Biochemist: The target is a DUF1877 family protein from Paenibacillaceae: MGMIGIYLAVHKEQIEQLAQGELLMEDMALDAFESLDIDKAWQAIHYVLCEDIHNGAPPMGYVVPMLDDQGLEFSEFGSFYLNHEQVIEASIAISAISEAAFRERYSLADLVENAVYPVVSDEDEQEFFDYLYANFVEIGRFYSKAATEGNGIIFYVS

The starting minibinder is: SEEHRREVREIIRLLKALAPEMSPEDYRALFEEIMEALEDEGFDDEYHHQVRFIYQMYHGRMQ

In silico complex, binder last:
Amino acid sequence: MGMIGIYLAVHKEQIEQLAQGELLMEDMALDAFESLDIDKAWQAIHYVLCEDIHNGAPPMGYVVPMLDDQGLEFSEFGSFYLNHEQVIEASIAISAISEAAFRERYSLADLVENAVYPVVSDEDEQEFFDYLYANFVEIGRFYSKAATEGNGIIFYVS
Amino acid sequence: SEEHRREVREIIRLLKALAPEMSPEDYRALFEEIMEALEDEGFDDEYHHQVRFIYQMYHGRMQ
């Protein structure tokens, strides 16, 4: 019950086919792809990195990708792709962000004020930080592997 | 509830379909009416977030 962010590692040729409309996500066996589930953390992580819930400037906007010009027709809450080169850029950028740097960007008050999912008004600041950062670390591992294996990425909310 | 889930799905489809047909001001007014109705009908906070996310995504594209 909730909006779950899911990454799929997809070979770069299939990403090109999706981008060109030659392949539809509905025709893919999604369980055959390596995946990462970051639970409800996706919007808050994007906000911490980009100070916005939508789009985002490269390369931080590639970390939880919701770019208007890279959308796919799938899921009720949106689907987006990154090509292999964008995954490489994002992987490098993620590896450069220390826990201290992530914490410096983090503001629970800003998240509450801007109604960023899934934060609630009485959220525990340390617990929510730990939740976001643990998922951010997992994203970095996923992107590094995808970059090494010649993959692009699909991100979708389910 | 199952009924609330189905209603939110229809609200989301409506917001998507109407975005290209409305001014940003009218779209925001529609969104605010929907959010008030969700509160009045006792919808779970999760559904409030779902509707808000769809609104924010499509309203942002009107820029």

All structures and binding effects here, however plausible, are computed rather than measured.

Would you expect the binder swap Gln50Glu to destabilise the complex?

Structural biologist: No, predicted stability stays about the same. On the binder's third helix, either side chain rests against target Met3 and Phe77. Their shapes are similar, and the added charge seems tolerated. The starting design remains our baseline.

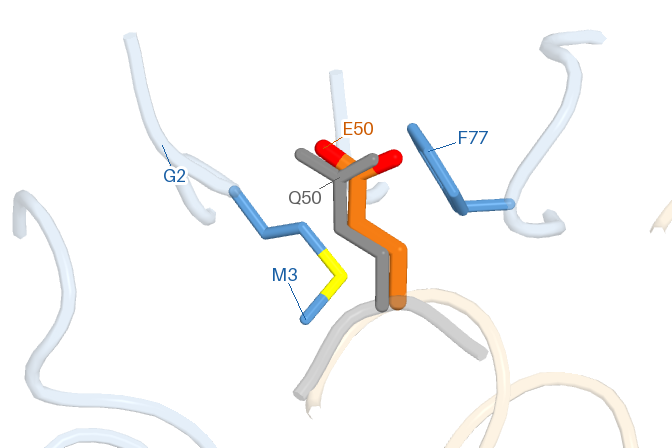
Gln50Glu beside target Met3 and Phe77, with the old side chain gray, the new one orange and target residues blue. Here and below, any dashes link polar atoms that lie close in one sampled model; the text follows the consensus of the predictions, so the two can differ.

Biochemist: How does Arg61Gln compare: better binder, worse binder, or equivalent?

Structural biologist: Equivalent in the predictions, so Arg61 stays. Near the end of helix 3, arginine forms a salt bridge with target Asp68. Glutamine keeps the contact without the charge, suggesting the bridge is dispensable here. Binder Tyr47 also picks up target Met1.

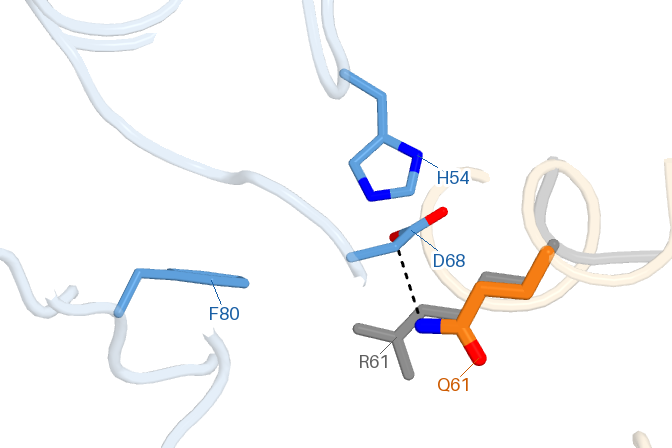
Arg61Gln near target His54, Asp68 and Phe80.

Biochemist: Would Phe53Ile be a step backward?

Structural biologist: Yes, predicted binding worsens. The phenylalanine projects from helix 3 into a hydrophobic patch of target Met3, Trp42, Met66 and Phe77. A shorter, branched isoleucine may fill it poorly, though this variant cannot be placed reliably on the target.

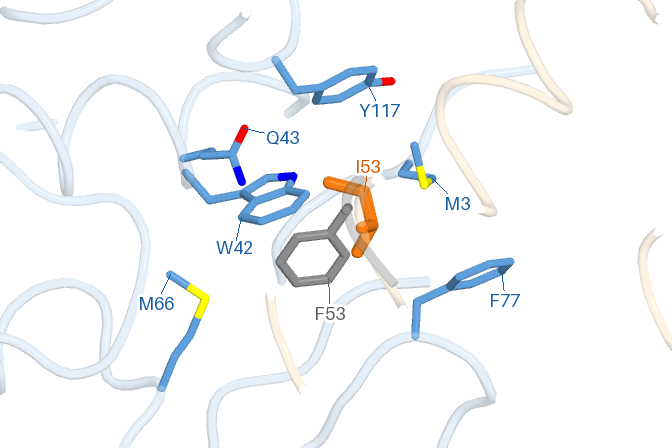
Phe53Ile among target Met3, Trp42, Met66 and Phe77.

Biochemist: How does Glu46Arg affect the thermodynamic favourability of binding?

Structural biologist: It is predicted to go down. This helix 3 glutamate hydrogen-bonds to target Tyr117 and the Met3 backbone, and pairs with target Lys40. Arginine's side chain cannot accept those bonds and could repel the lysine, but its modelled position is uncertain.

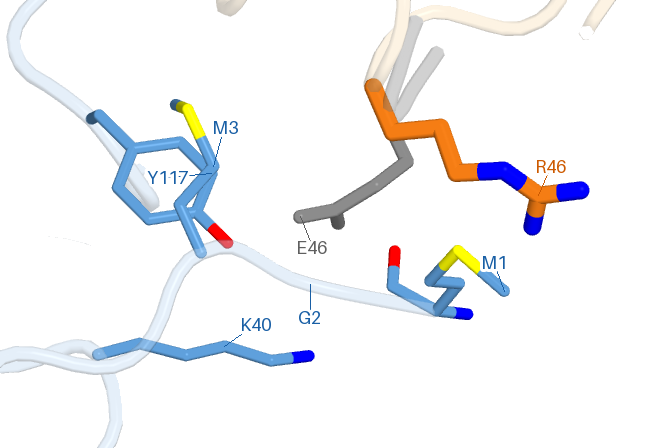
Glu46Arg near target Met3, Lys40 and Tyr117.

Biochemist: Does Arg61Leu hurt binding?

Structural biologist: No, computed binding is essentially unchanged, and the baseline stands. Leucine still touches target Asp68, again without a salt bridge. Elsewhere, binder Tyr47 gains target Met1, while binder Arg52 loses target Ala115.

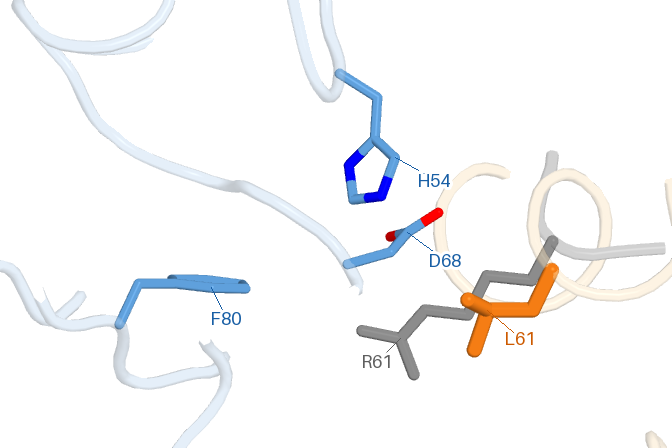
Arg61Leu beside target His54, Asp68 and Phe80.

Biochemist: Would you expect His49Phe to destabilise the complex?

Structural biologist: No, it is predicted to be far more stable, and this becomes the baseline. On helix 3, histidine touches only target Tyr117, whereas phenylalanine also reaches Ala115 and Pro118. The larger, nonpolar ring probably suits that hydrophobic surface better. The gain comes despite binder Glu46 losing its bridge to target Lys40.

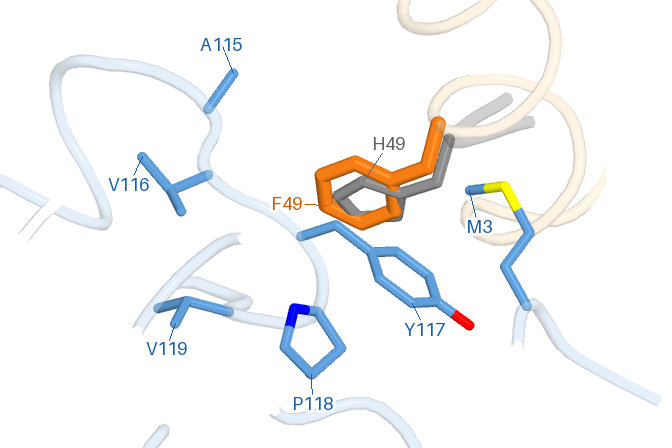
His49Phe against target Ala115, Tyr117 and Pro118.

Biochemist: Is Ile12Ala better, worse, or equivalent?

Structural biologist: Far worse, as modelled. Isoleucine reaches from helix 1 to target Phe77, and alanine seems too short to keep any steady contact. Although binder Met57 now meets that ring, binder Lys16 loses its hydrogen bond to target Glu76, and binder Arg52 leaves target Ala115.

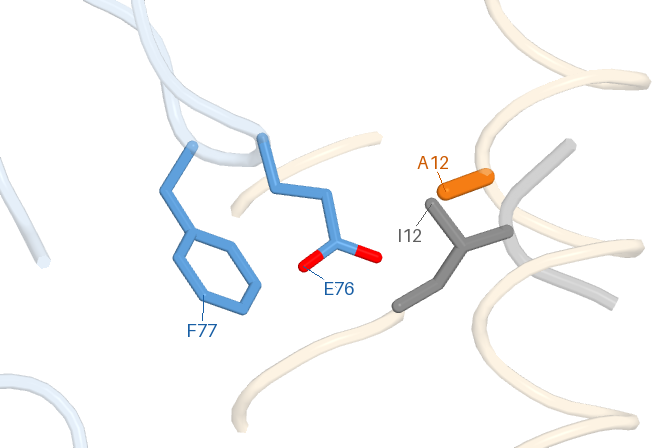
Ile12Ala beside target Glu76 and Phe77.

Biochemist: Would Lys16Arg set the binder back?

Structural biologist: Yes, predicted binding weakens. The helix 1 lysine hydrogen-bonds to the backbone of target Glu76, while arginine only grazes target Glu73, Ser75 and Glu76. Both are positive, so geometry probably matters more than charge alone.

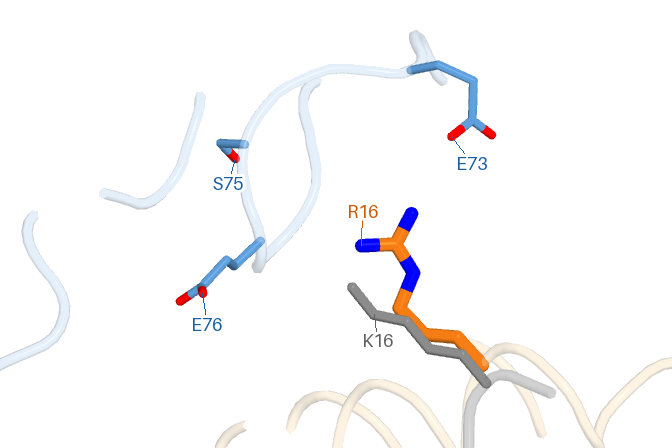
Lys16Arg near target Glu73, Ser75 and Glu76.

Biochemist: What do Arg5Glu, Ile12Val and Gly60Ser together do to the favourability of binding?

Structural biologist: It is predicted to rise, and all three enter the baseline. On helix 1, position 5 has no lasting target contact either way, and valine meets target Glu76 where isoleucine met Phe77. On helix 3, glycine only brushes target Asp68, but serine hydrogen-bonds to it and to target Asn55. Those bonds plausibly help, though no swap is tested alone.

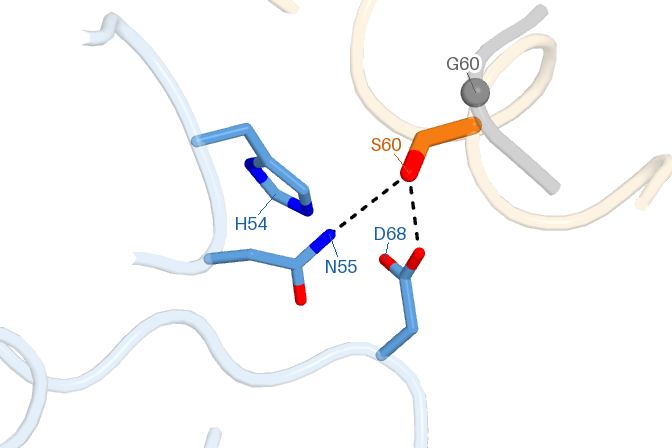
Gly60Ser beside target His54, Asn55 and Asp68.

Biochemist: Does combining Phe49Trp, Ile54Trp and Arg61Gln hurt binding?

Structural biologist: Yes, predicted binding suffers badly, and no trustworthy arrangement emerges. In the baseline, these helix 3 residues meet the target's Tyr117 patch, Phe77 and Asp68, respectively. Bulky tryptophans may crowd the interface, since Arg61Gln alone is neutral in the starting design, but neither can be singled out.

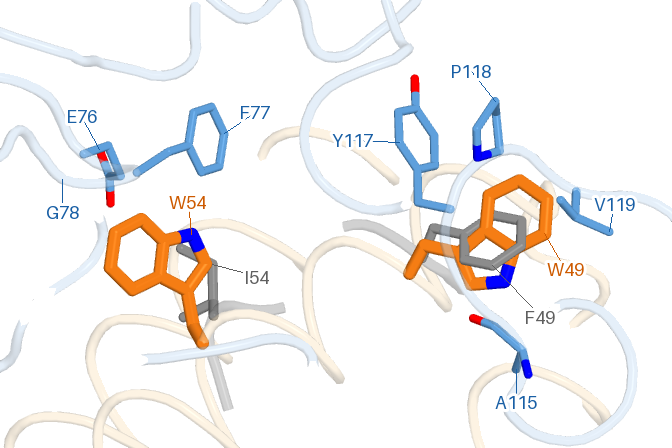
Phe49Trp and Ile54Trp near target Phe77, Ala115, Tyr117 and Pro118.

Biochemist: Would you expect Phe53Met to make the complex less stable?

Structural biologist: Yes, much less, by prediction. Methionine keeps target Met3, Trp42 and Phe77 but misses Met66. Binder Met57 gains target Phe77, while binder Arg61 loses target Asp68. A flexible chain apparently substitutes poorly for a broad, rigid ring.

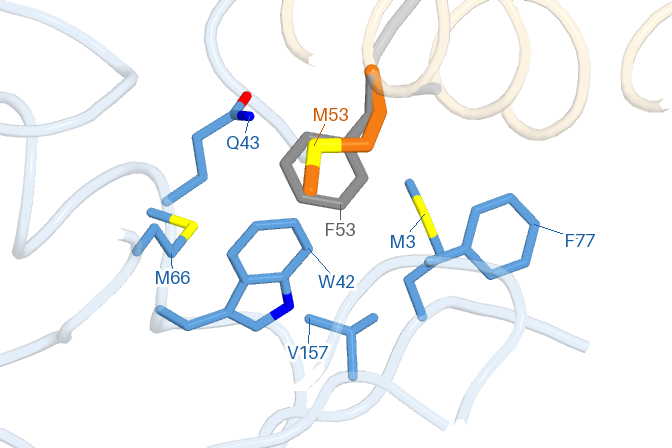
Phe53Met among target Met3, Trp42, Met66 and Phe77.

Biochemist: How would you rate Tyr47His, Phe53Leu and Arg61Met together?

Structural biologist: As a far worse predicted binder. Position 47, also on helix 3, loses target Met1, leucine misses target Met66, and methionine scarcely reaches target Asp68. Binder Glu46 regains its bridge to target Lys40 without rescuing the variant. The missing ring is a likely contributor, though the effects are entangled.

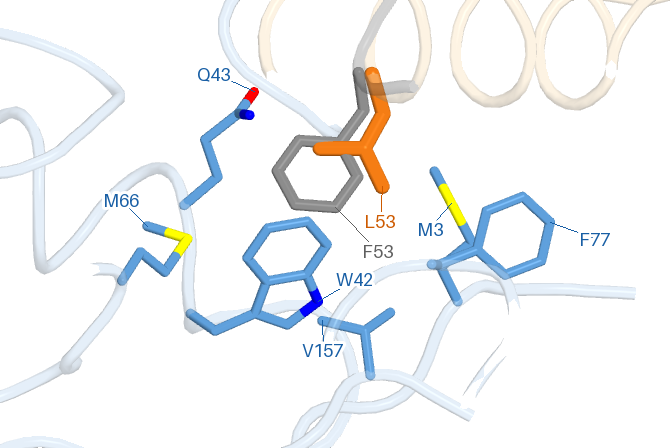
Phe53Leu among target Met3, Trp42, Met66 and Phe77.

Biochemist: Would Glu46Tyr be a step backward?

Structural biologist: Yes, a large one in the predictions. Glutamate nestles against target Met1 and Gly2, hydrogen-bonding to the Met3 backbone and Tyr117. A bulky, neutral ring probably cannot reproduce that, although the new contacts cannot be assigned with confidence.

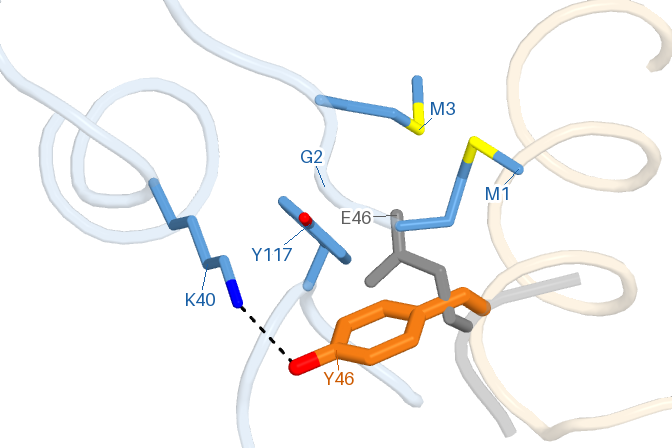
Glu46Tyr near target Met1, Gly2, Met3 and Tyr117.

Biochemist: How does the favourability of binding respond to Glu46Asp, Met57Thr and Ser60Asn?

Structural biologist: It is computed to fall sharply. The shorter aspartate pairs with target Lys40 but loses glutamate's hydrogen bonds. Further along helix 3, threonine gives up methionine's contacts with target Gly78 and Phe80 and only skims His54. Asparagine touches that histidine too, without serine's hydrogen bonds. Any of these losses could contribute.

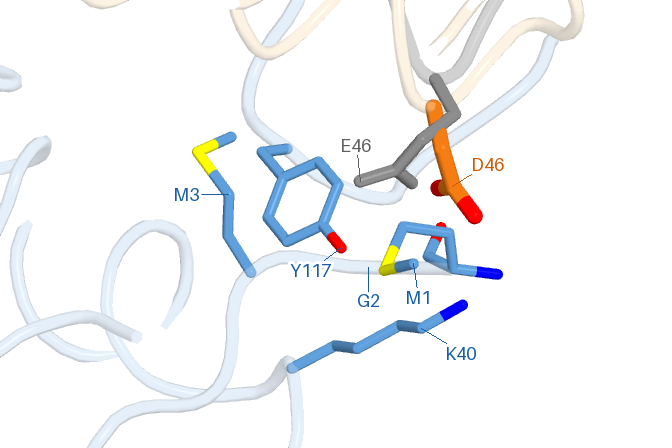
Glu46Asp near target Met1, Met3, Lys40 and Tyr117.

Biochemist: Does Gln56Val hurt binding?

Structural biologist: No, it is predicted to help, and it joins the baseline. On helix 3, glutamine leans on target Ile53, while valine also meets target His54. A compact, nonpolar group seems to fit this surface better, even though binder Phe53 loses touch with target Met3.

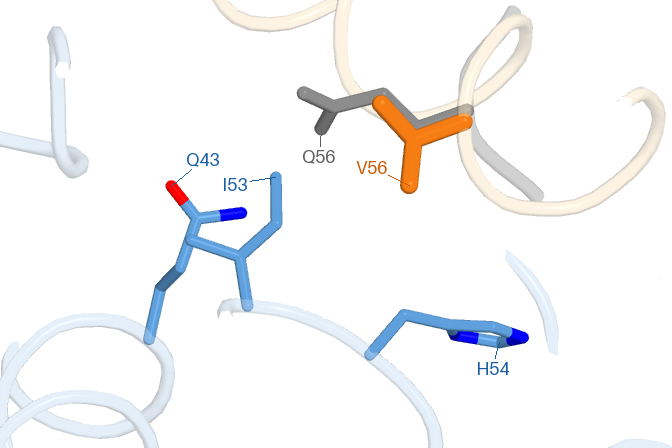
Gln56Val beside target Gln43, Ile53 and His54.

Biochemist: Would you expect Arg61His to destabilise the complex?

Structural biologist: Yes, modelled stability drops. In this baseline, arginine forms a salt bridge with target Asp68. Histidine makes a hydrogen bond instead, and binder Ser60 loses its bond to target Asn55. Since glutamine and leucine are tolerated before Ser60 is present, disturbing that neighbour may matter more than losing the charge.

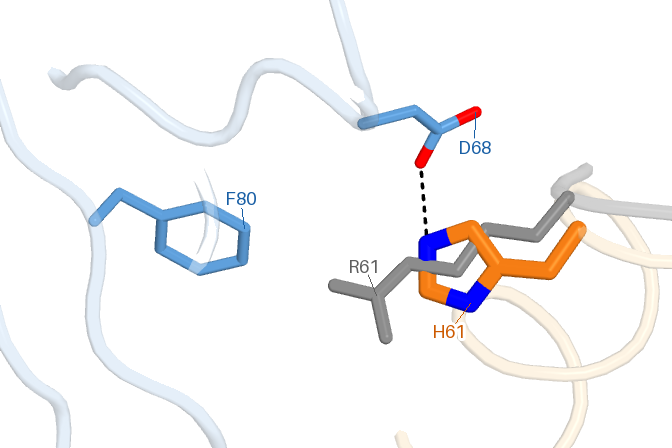
Arg61His near target Asp68 and Phe80.

Biochemist: And Arg28Lys: better, worse, or equivalent?

Structural biologist: Equivalent by prediction, so Arg28 stays. Neither side chain engages the target steadily from this helix 2 site, and the charge is conserved. Binder Phe53 regains target Met3, with no evident benefit.

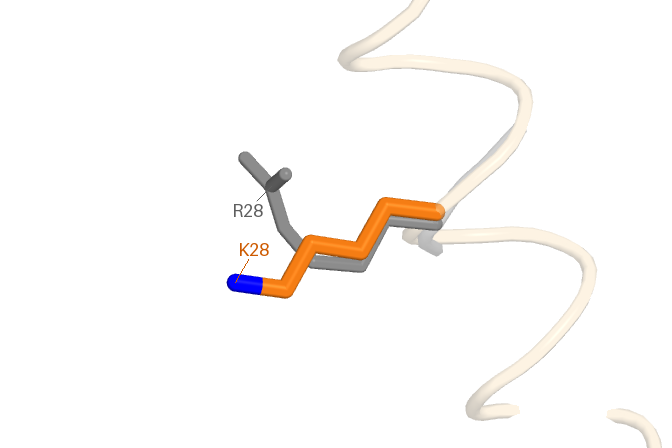
Arg28Lys, with no target residue close enough to draw.

Biochemist: Would Val12Thr, Phe53Val and Ser60Gly together be a step backward?

Structural biologist: Yes, predicted binding worsens. Position 12 loses its faint contact with target Phe77, valine at 53 reaches target Met3 but misses Met66, and glycine removes serine's hydrogen bonds. Nearby contacts shift too: binder Met57 picks up target Met66, and binder Arg61 leaves target Asp68. The cost cannot be assigned to one swap.

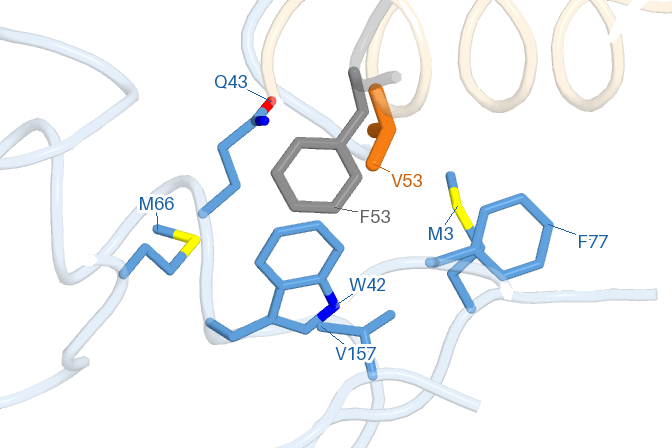
Phe53Val among target Met3, Trp42, Met66 and Phe77.

Biochemist: Which design comes out best overall?

Structural biologist: The one carrying Arg5Glu, Ile12Val, His49Phe, Gln56Val and Gly60Ser. It has a confidently modelled interface and is predicted to bind far better than the start. Its sequence is: SEEHEREVREIVRLLKALAPEMSPEDYRALFEEIMEALEDEGFDDEYHFQVRFIYVMYHSRMQ

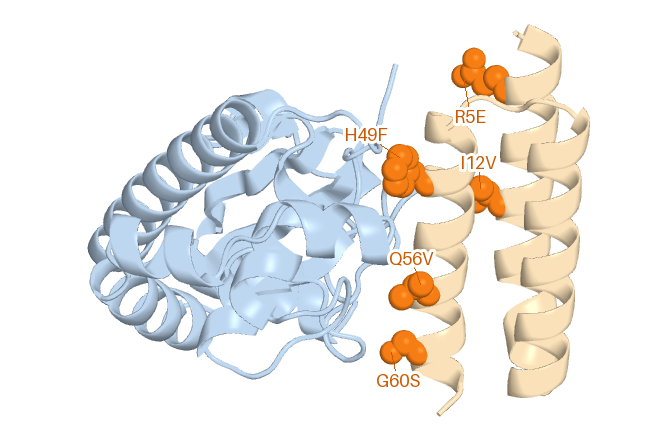
The final complex, with the target pale blue, the binder pale orange and side chains that differ from the start as orange spheres.

Biochemist: What does this target want from a binder?

Structural biologist: The predictions favour a hydrophobic face on helix 3 with hydrogen bonds at both ends. Binder Phe49 covers target Ala115, Tyr117 and Pro118, binder Phe53 meets target Trp42, Met66 and Phe77, and compact Val56 lies against target Ile53 and His54. At one end, binder Glu46 bonds to the target's Met3 backbone and Tyr117. At the other, binder Ser60 bonds to target Asn55 and Asp68, though its own benefit is inferred. On helix 1, they favour lysine at 16 and a branched hydrophobic residue at 12.

They disfavour aliphatic replacements at binder position 53, arginine or tyrosine at 46, alanine at 12, arginine at 16, histidine at 61, and probably paired tryptophans at 49 and 54. Close fit and well-placed hydrogen bonds appear to count for more than salt bridges.